Designing a nanobody against a PqqD family protein

A site made of a β-strand edge and a neighbouring helix asks for two kinds of chemistry at once. The strand offers backbone groups that need precisely placed hydrogen-bond partners, while the side chains around it mix oily surface with charge. A binder has to cover the oily part and accommodate the charges without pulling its own backbone out of line. That was the problem posed by this PqqD family protein from Microvenator marinus, and the binder was a nanobody of 117 residues.

The target sequence, which may be one domain of the protein: MLTLKLVLSKHTVIEWFDERVVLLNAQNGRVFELNPTAALMWDKLQTNPSLAAEFLVKNGYSHDEAVGLIGEFVDHLLDAGLVEK

The starting nanobody: QVQLQESGGGLVQPGGSLRLSCAASGSTSSISETGWYRQAPGKQRELVAAITSGGSTKYADSVKGRFTISRDNAKNTVYLQMNSLKPEDTAVYYCTADLARLGLRYWGQGTQVTVSS

This is the structural model for those sequences.
């Protein structure tokens, strides 16, 4: 079961450009750009991590693969200081 | 997990040369493609050159034959050799690193290249 609880860092700036999103850590200047699929996953993670996993499963990933991809994605966000546990 | 640092920008006369470097640090094994974009004042950001982890390269038409992208895997550094520079090449140059599996692109902070007499 995906039980991650994440909070946006107070330094995180979010800008949507059509179907893409750019995440900026205003404190350290780190900039991430997410393609349309990753942007949807990001949006679902903000609502409910289980919805992100369901999205990936509906798009052909096994449940284990979906959990793994989400974990890798979250690790990048944590490392960049964009989210906190 | 990935940090990009550009260097090598500066002021150069038309016809001159510069070499830009993009050093990647952190968890670099997941990078599928590294590239250079540029943005001139009042213009859209455009792809200049890119190199895949497998070594395939691509170039914008405006720089073919003048610019060469290369990679030093031991140093996790990608280079853009810029020859026969023109005033039209003046821009901020940004290094990027794509993690295609995750749909994620890291951007560097940019380095200014100015071609002027």
């Amino acid at each position: 079961m995906l039980t991650l609880k994440l909070v946006l860092s107070k330094h995180t700036v979010i800008e949507w450009f059509d179907e893409r999103v750019v995440l900026l850590n205003a404190q350290n200047g780190r900039v991430f750009e997410l393609n349309p699929t990753a942007a949807l996953m990001w949006d679902k993670l903000q609502t409910n991590p289980s919805l992100a996993a369901e999205f990936l499963v509906k798009n052909g990933y096994s449940h284990d693969e979906a959990v793994g991809l989400i974990g890798e994605f979250v690790d990048h966000l944590l490392d960049a200081g964009l989210v906190e546990k | 997990q990935v940090q990009l640092q550009e260097s090598g920008g500066g002021l150069v006369q038309p016809g001159g040369s510069l070499r830009l470097s993009c050093a990647a640090s952190g968890s670099t094994s997941s990078i599928s493609e590294t590239g250079w974009y540029r943005q001139a004042p009042g213009k859209q950001r455009e792809l200049v050159a890119a190199i895949t982890s497998g070594g395939s390269t691509k170039y914008a038409d405006s720089v073919k034959g003048r610019f060469t992208i290369s990679r030093d895997n031991a140093k996790n550094t990608v280079y853009l050799q810029m020859n026969s520079l023109k005033p039209e090449d003046t821009a901020v140059y940004y290094c990027t690193a794509d993690l295609a599996r995750l749909g994620l692109r890291y951007w560097g902070q940019g380095t200014q290249v100015t071609v002027s007499s």

Every structure and effect described here comes from a computed assessment of the interface, not from measurement. Residues are numbered sequentially along each chain, with no antibody numbering scheme.

In the starting model, the nanobody's third binding loop, CDR3, ran alongside the target strand. Its Gly103 and Arg105, and the framework residue Trp107, made backbone hydrogen bonds with the target's Asn35, Glu33 and Val31, respectively. Between them, the nanobody's Leu104 and Tyr106 lay against the target's Phe32 and His76, while Leu99, Arg101 and Leu102 met the helix. This design was the first baseline, and a mutant replaced the baseline only if its predicted binding was stronger.

Arg101Gln/Tyr106Thr, both in CDR3, was predicted to destabilize the complex severely. Arg101 had formed a salt bridge with the target's Glu72 and rested on Leu69, and Tyr106 had covered Phe32 and hydrogen-bonded to His76. Glutamine has no charge and threonine has little reach, so either loss could have mattered. The mutant could not be placed reliably on the target.

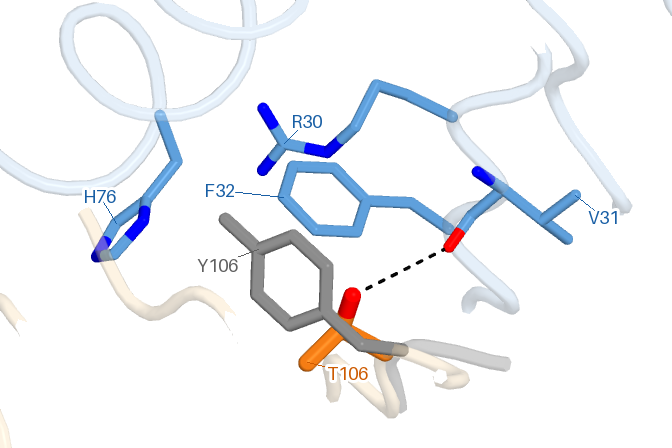
Tyr106Thr near the target's Arg30, Val31, Phe32 and His76, with the old side chain in gray, the new one in orange and target residues in blue. Only one of the repeated predictions is pictured each time, with dashes for its possible hydrogen bonds; the description keeps to bonds found in a majority of the models.

With Arg101Met/Leu104Ile, predicted binding was weaker. Met101 kept the contact with the target's Leu69 but could not form the salt bridge to Glu72. Ile104 retained leucine's partners, Phe32, Leu34 and His76, and added Phe73. The missing charge pair seemed the likelier cost, although the two mutations were not separated.

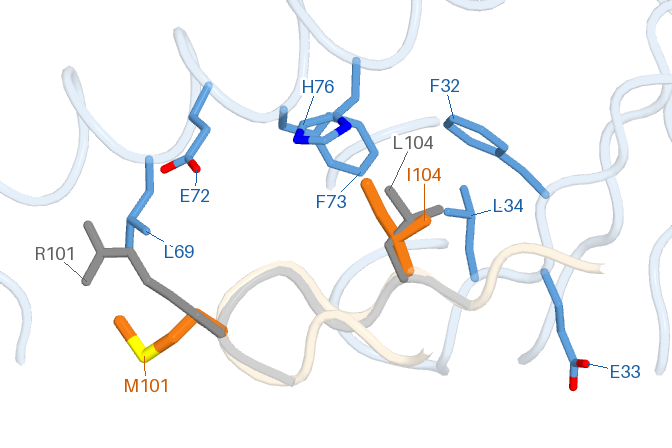
Arg101Met/Leu104Ile with the target's Phe32, Leu34, Leu69, Glu72, Phe73 and His76.

Leu102Arg/Gly103Tyr greatly reduced predicted binding. Leu102 had lain against the target's Glu72, and Gly103 had bonded to the backbone of Asn35. The mutant put a charge and a large ring side by side just where the loop passed from helix to strand. No dependable arrangement emerged to show which was less welcome.

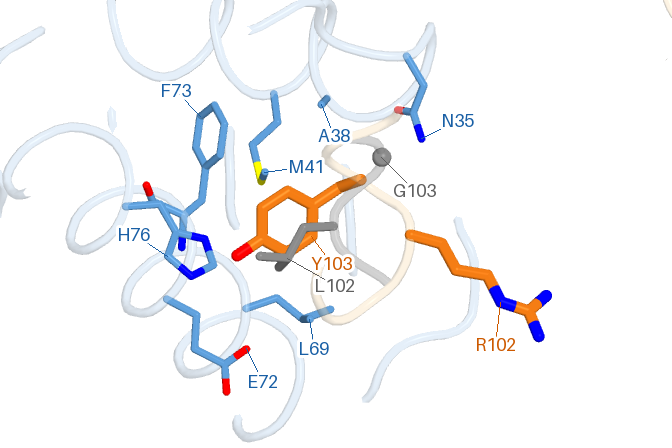
Leu102Arg/Gly103Tyr with the target's Asn35, Ala38, Leu69, Glu72, Phe73 and His76.

For Arg105Asn, predicted binding was much weaker. Arg105 had paired its backbone with the target's Glu33 and laid its side chain against the same residue. Asparagine can make the same backbone bonds in principle, but it is short, neutral and less inclined to form a strand. Any of those differences might explain why the model no longer settled on a binding position.

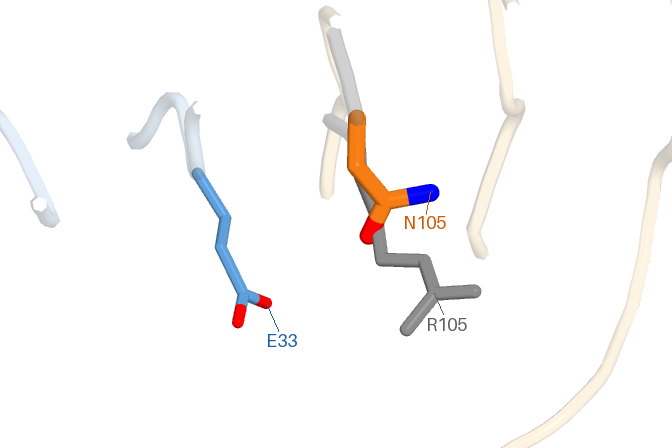
Arg105Asn beside the target's Glu33.

Leu102Tyr was predicted to destabilize the complex substantially. Leucine's contact with the target's Glu72 gave way to an uncertain placement of the whole nanobody. A long, rigid ring may have fitted poorly where a compact aliphatic group had met the helix.

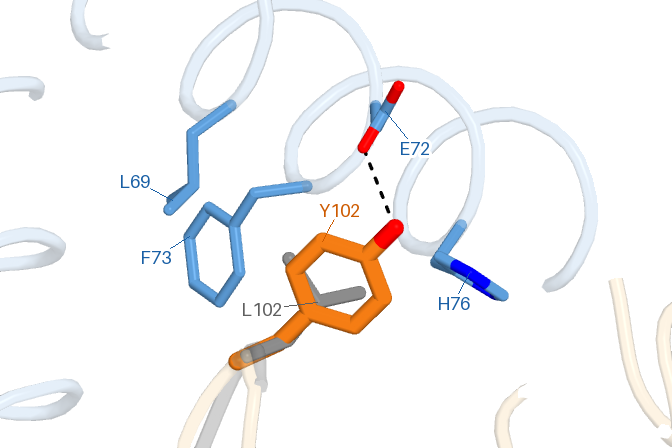
Leu102Tyr facing the target's Leu69, Glu72, Phe73 and His76.

Predicted binding fell sharply with Tyr106Arg. The arginine still touched the target's Phe32, but it lost tyrosine's packing and hydrogen bond with His76 and lay against the target's Arg30, bringing two positive charges together. The nanobody's Leu104 also shifted from Phe32 to Phe73. Charge repulsion and disturbed packing were both plausible causes.

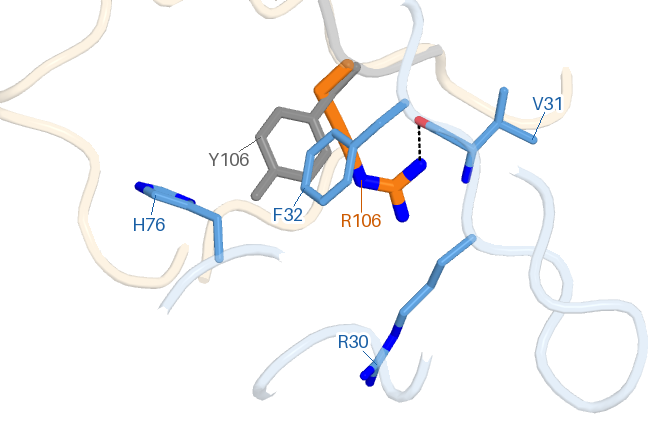
Tyr106Arg with the target's Arg30, Val31, Phe32 and His76.

Gly103Phe made predicted binding far weaker, and the glycine's backbone bond to the target's Asn35 was replaced by no trustworthy set of contacts. Glycine needs almost no room and can adopt backbone angles that strain other residues. The loop may have relied on either property to approach the end of the strand.

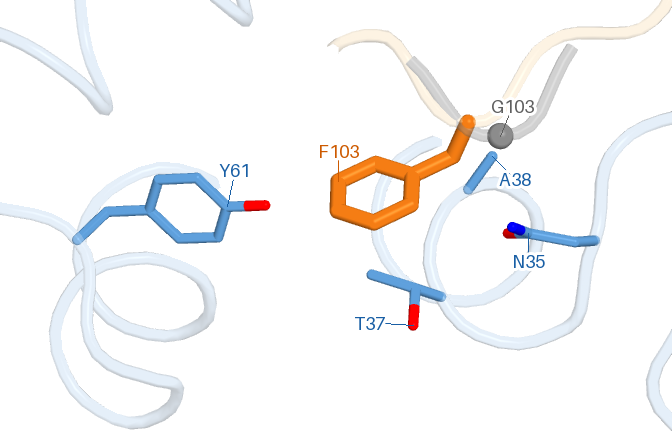
Gly103Phe near the target's Asn35, Thr37, Ala38 and Tyr61.

Gly103Glu/Arg105Asn was predicted to destabilize the complex heavily, and its position on the target was unresolved. Both original residues had paired with the target's backbone, at Asn35 and Glu33. Since Arg105Asn had been very damaging alone, this mutant revealed little about glutamate at 103.

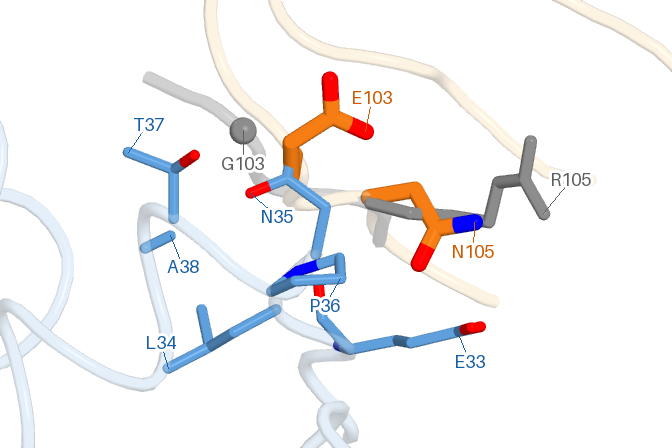
Gly103Glu/Arg105Asn laid onto the baseline's pose, near the target's Glu33, Leu34, Asn35 and Ala38.

With Leu102Lys, predicted binding was greatly reduced. On paper, a lysine beside the target's Glu72 could have made a salt bridge, but the model found no convincing complex. Taken with the tyrosine result, this suggested that leucine's compact, nonpolar shape mattered more here than a complementary charge.

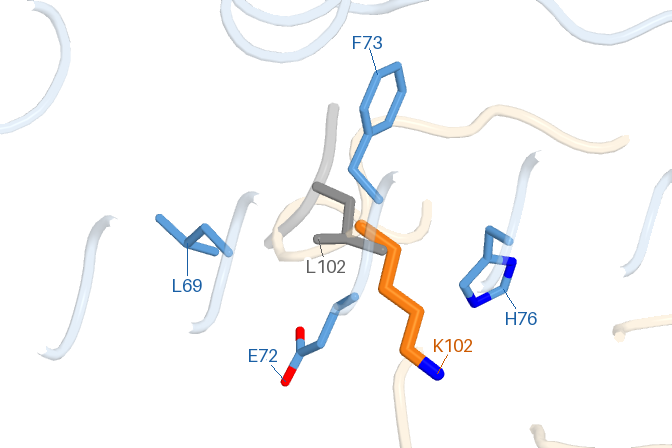
Leu102Lys facing the target's Leu69, Glu72, Phe73 and His76.

Arg101Gly/Leu104Phe led to much weaker predicted binding. Glycine removed the side chain that had reached the target's Glu72 and Leu69, while phenylalanine added bulk where leucine had sat among Phe32, Leu34 and His76. A lost salt bridge and crowding were both possible, and the modelled placement was too doubtful to distinguish them.

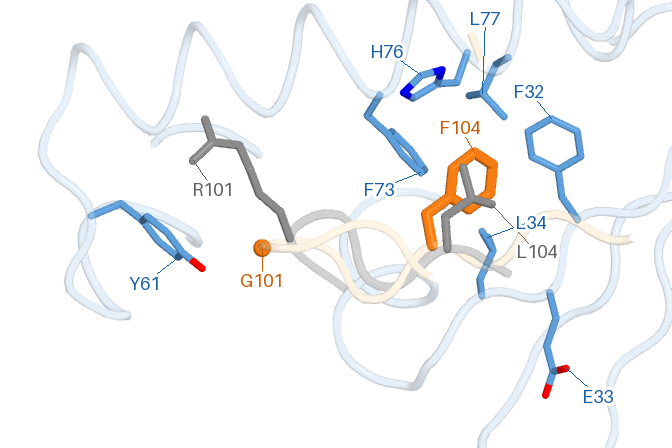
Arg101Gly/Leu104Phe with the target's Phe32, Leu34, Tyr61, Phe73 and His76.

Arg101Leu/Gly103Thr also lowered predicted binding steeply, leaving no reliable contacts to inspect. Leucine could not reproduce the charge pair with the target's Glu72, and threonine put a branched side chain on the residue that had bonded to Asn35. The cost could not be assigned to either one.

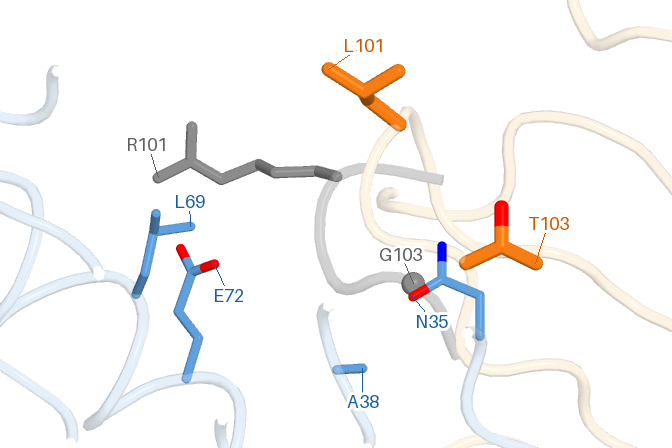
Arg101Leu/Gly103Thr laid onto the baseline's pose, near the target's Asn35, Ala38, Leu69 and Glu72.

Leu104Ala left predicted binding essentially unchanged. Alanine kept the contact with the target's Phe32 but no longer reached Leu34 or His76. Elsewhere, the nanobody's Arg105 stopped packing against Glu33, and its framework residue Gln109 gained a hydrogen bond to the backbone of the target's Asn28. That bond may have offset the losses, or the full bulk of leucine may not have been needed. The starting design remained the baseline.

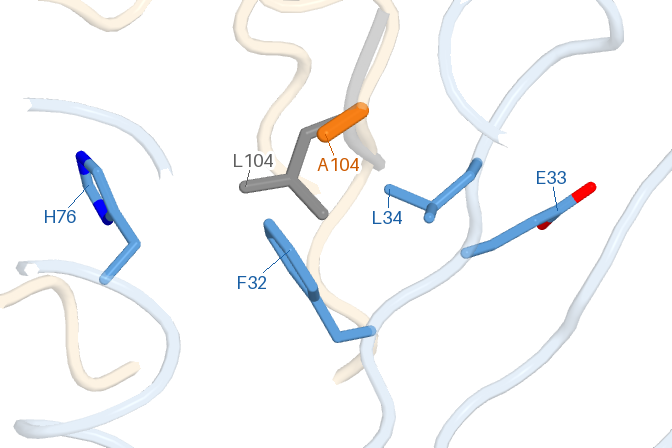
Leu104Ala with the target's Phe32, Glu33, Leu34 and His76.

Leu104Pro/Tyr106Phe was predicted to destabilize the complex badly and gave no credible binding arrangement. Both original residues had touched the target's Phe32 and His76. Phenylalanine removed only the hydroxyl that had bonded to His76, whereas proline restricts the backbone and tends to interrupt a strand. Proline was therefore the stronger suspect, though neither mutation was tested alone.

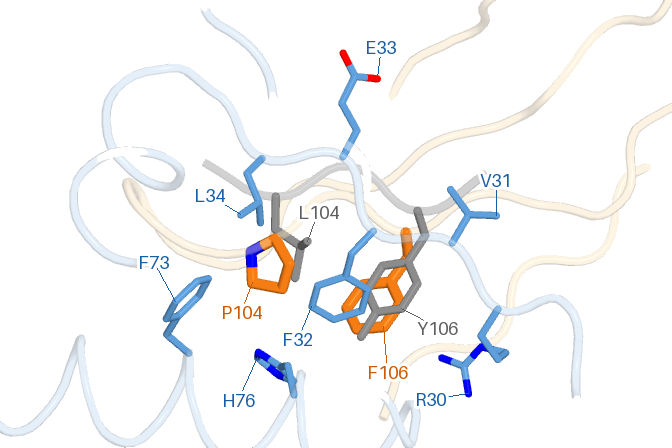
Leu104Pro/Tyr106Phe with the target's Phe32, Glu33, Leu34, Phe73 and His76.

With Ser27Leu, in CDR1, predicted binding was improved. Neither serine nor leucine made a persistent contact with the target, but other parts of the nanobody gained some. Gln1 came to rest on the target's Arg30, the backbone of Val2 hydrogen-bonded to Asp79, and Ser29 hydrogen-bonded to Glu72. The leucine may have acted indirectly, by repositioning CDR1 and the nearby N-terminus. This mutant became the baseline.

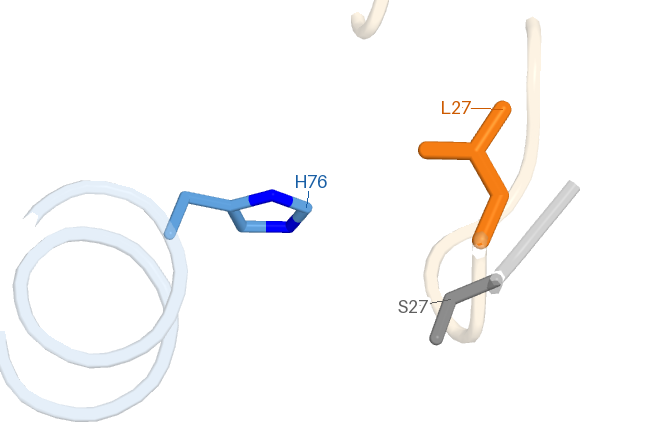
Ser27Leu with the target's His76.

Tyr106Asn, made on that new baseline, cut predicted binding drastically. The tyrosine had covered the target's Phe32 and bonded to His76, and without it the nanobody's placement became uncertain. Asparagine can form hydrogen bonds, but it is short and polar, and was probably a poor cover for an aromatic ring.

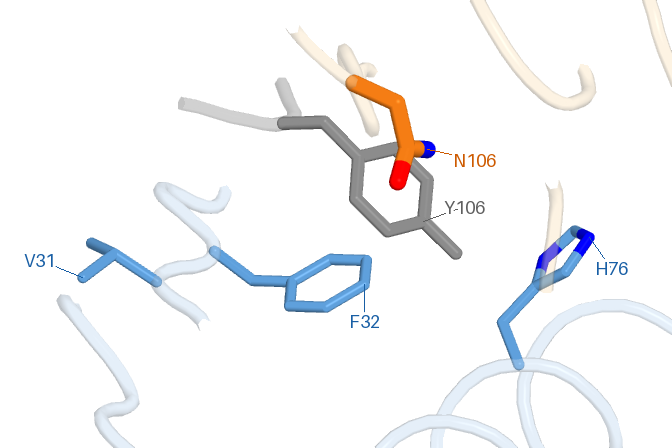
Tyr106Asn with the target's Val31, Phe32 and His76.

Gly103Phe, now combined with Leu27, again made predicted binding far weaker. As before, no well-defined complex replaced the one in which glycine had bonded to the target's Asn35. The change in CDR1 had apparently done nothing to help this part of CDR3 accept a ring.

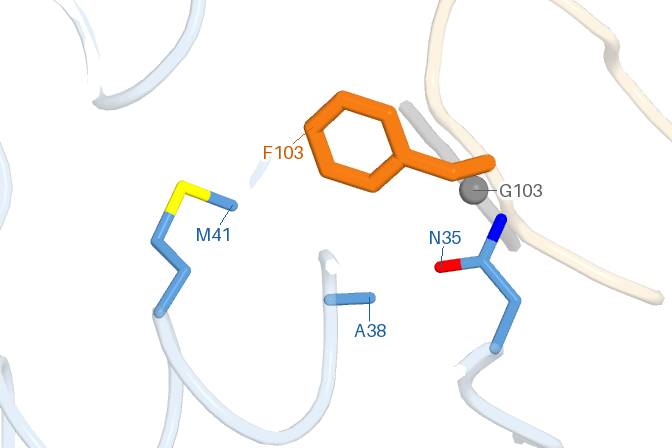
Gly103Phe near the target's Asn35, Ala38 and Met41.

Tyr106Arg on the same baseline was predicted to destabilize the complex severely. Tyrosine's contacts with the target's Phe32 and His76 gave way this time to an unresolved placement. The result was consistent with the repulsion from the target's Arg30 suggested earlier, though it could not confirm it.

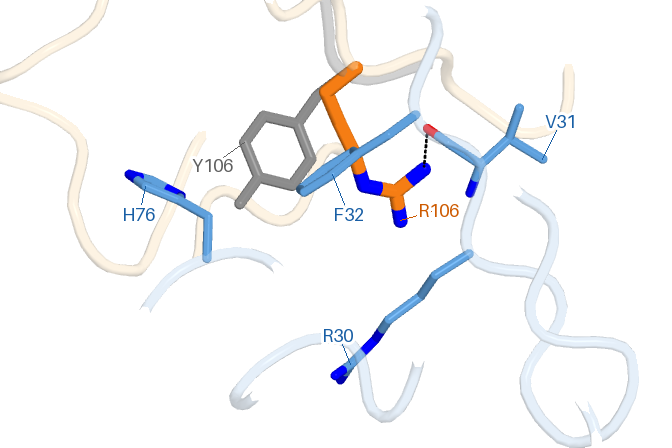
Tyr106Arg on the Leu27 baseline, with the target's Arg30, Val31, Phe32 and His76.

For Tyr106Met, predicted binding was stronger. Methionine kept the packing against the target's Phe32 and gave up both interactions with His76. The contacts that the nanobody's Gln1, Val2 and Ser29 had gained with Ser27Leu also disappeared, so the contacts alone did not explain the gain. Set against asparagine and arginine, the result suggested that this position needed an uncharged, hydrophobic side chain long enough to cover Phe32, and that tyrosine's hydrogen bond was dispensable. Met106 joined Leu27 in the baseline.

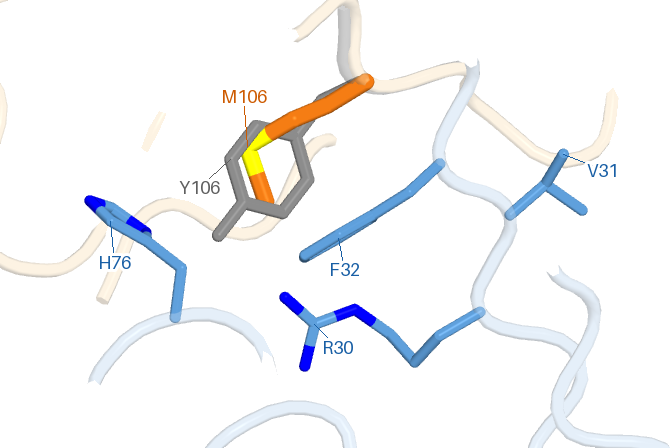
Tyr106Met with the target's Arg30, Val31, Phe32 and His76.

Ser30Pro/Leu104Ile was predicted to stabilize the complex. Ile104 kept the target's Phe32 and Leu34 and exchanged His76 for Phe73, giving it wholly hydrophobic partners. The nanobody's position 30, in CDR1, had no lasting target contact as either serine or proline. Its neighbour Ser29, however, now hydrogen-bonded to the target's Glu72 and His76, and Val2 regained its backbone bond to Asp79. Proline may have stiffened CDR1, isoleucine may have fitted better, or both. Isoleucine had earlier appeared in a mutant with weaker predicted binding, but that one had lacked Arg101. Both mutations were kept.

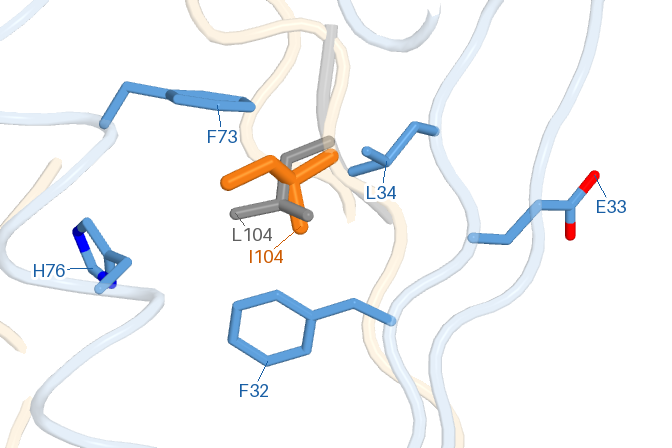
Leu104Ile with the target's Phe32, Glu33, Leu34, Phe73 and His76.

The best design overall was thus Ser27Leu/Ser30Pro/Leu104Ile/Tyr106Met, with much stronger predicted binding than the start and a confidently modelled interface.

Its sequence: QVQLQESGGGLVQPGGSLRLSCAASGLTSPISETGWYRQAPGKQRELVAAITSGGSTKYADSVKGRFTISRDNAKNTVYLQMNSLKPEDTAVYYCTADLARLGIRMWGQGTQVTVSS

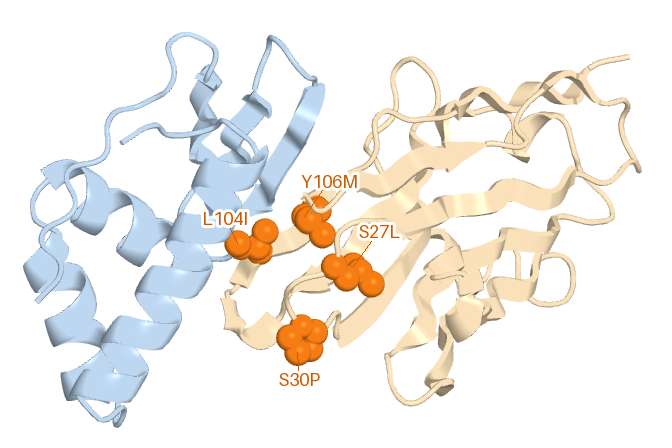
The final complex, with the target in pale blue, the nanobody in pale orange and the side chains that differ from the start as orange spheres.

Against this target, the predictions favored a binder that paired its backbone with the exposed strand, through Gly103, Arg105 and Trp107 opposite the target's Asn35, Glu33 and Val31. They favored keeping glycine at 103 and the long, positive arginine at 105. Between those anchors they favored aliphatic side chains: methionine at 106 over the target's Phe32, and isoleucine at 104 against Phe32, Leu34 and Phe73, although alanine had been tolerated there.

On the helix, the predictions favored leucine at 102, which ended up against the target's Glu72, Phe73 and His76, with Leu99 also on His76. Arginine at 101 supplied a salt bridge to Glu72, and every mutant lacking it had weaker predicted binding, though always with a second mutation present. Around this core, the nanobody's Val2, Ser29 and Gln109 added hydrogen bonds, and the favored design carried Leu27 and Pro30, which may have shaped CDR1 without steadily touching the target. The changes to avoid, by these predictions, were a bulky residue at 103, a ring or a positive charge at 102, asparagine at 105, a short polar or positively charged side chain at 106, and probably proline within the paired strand.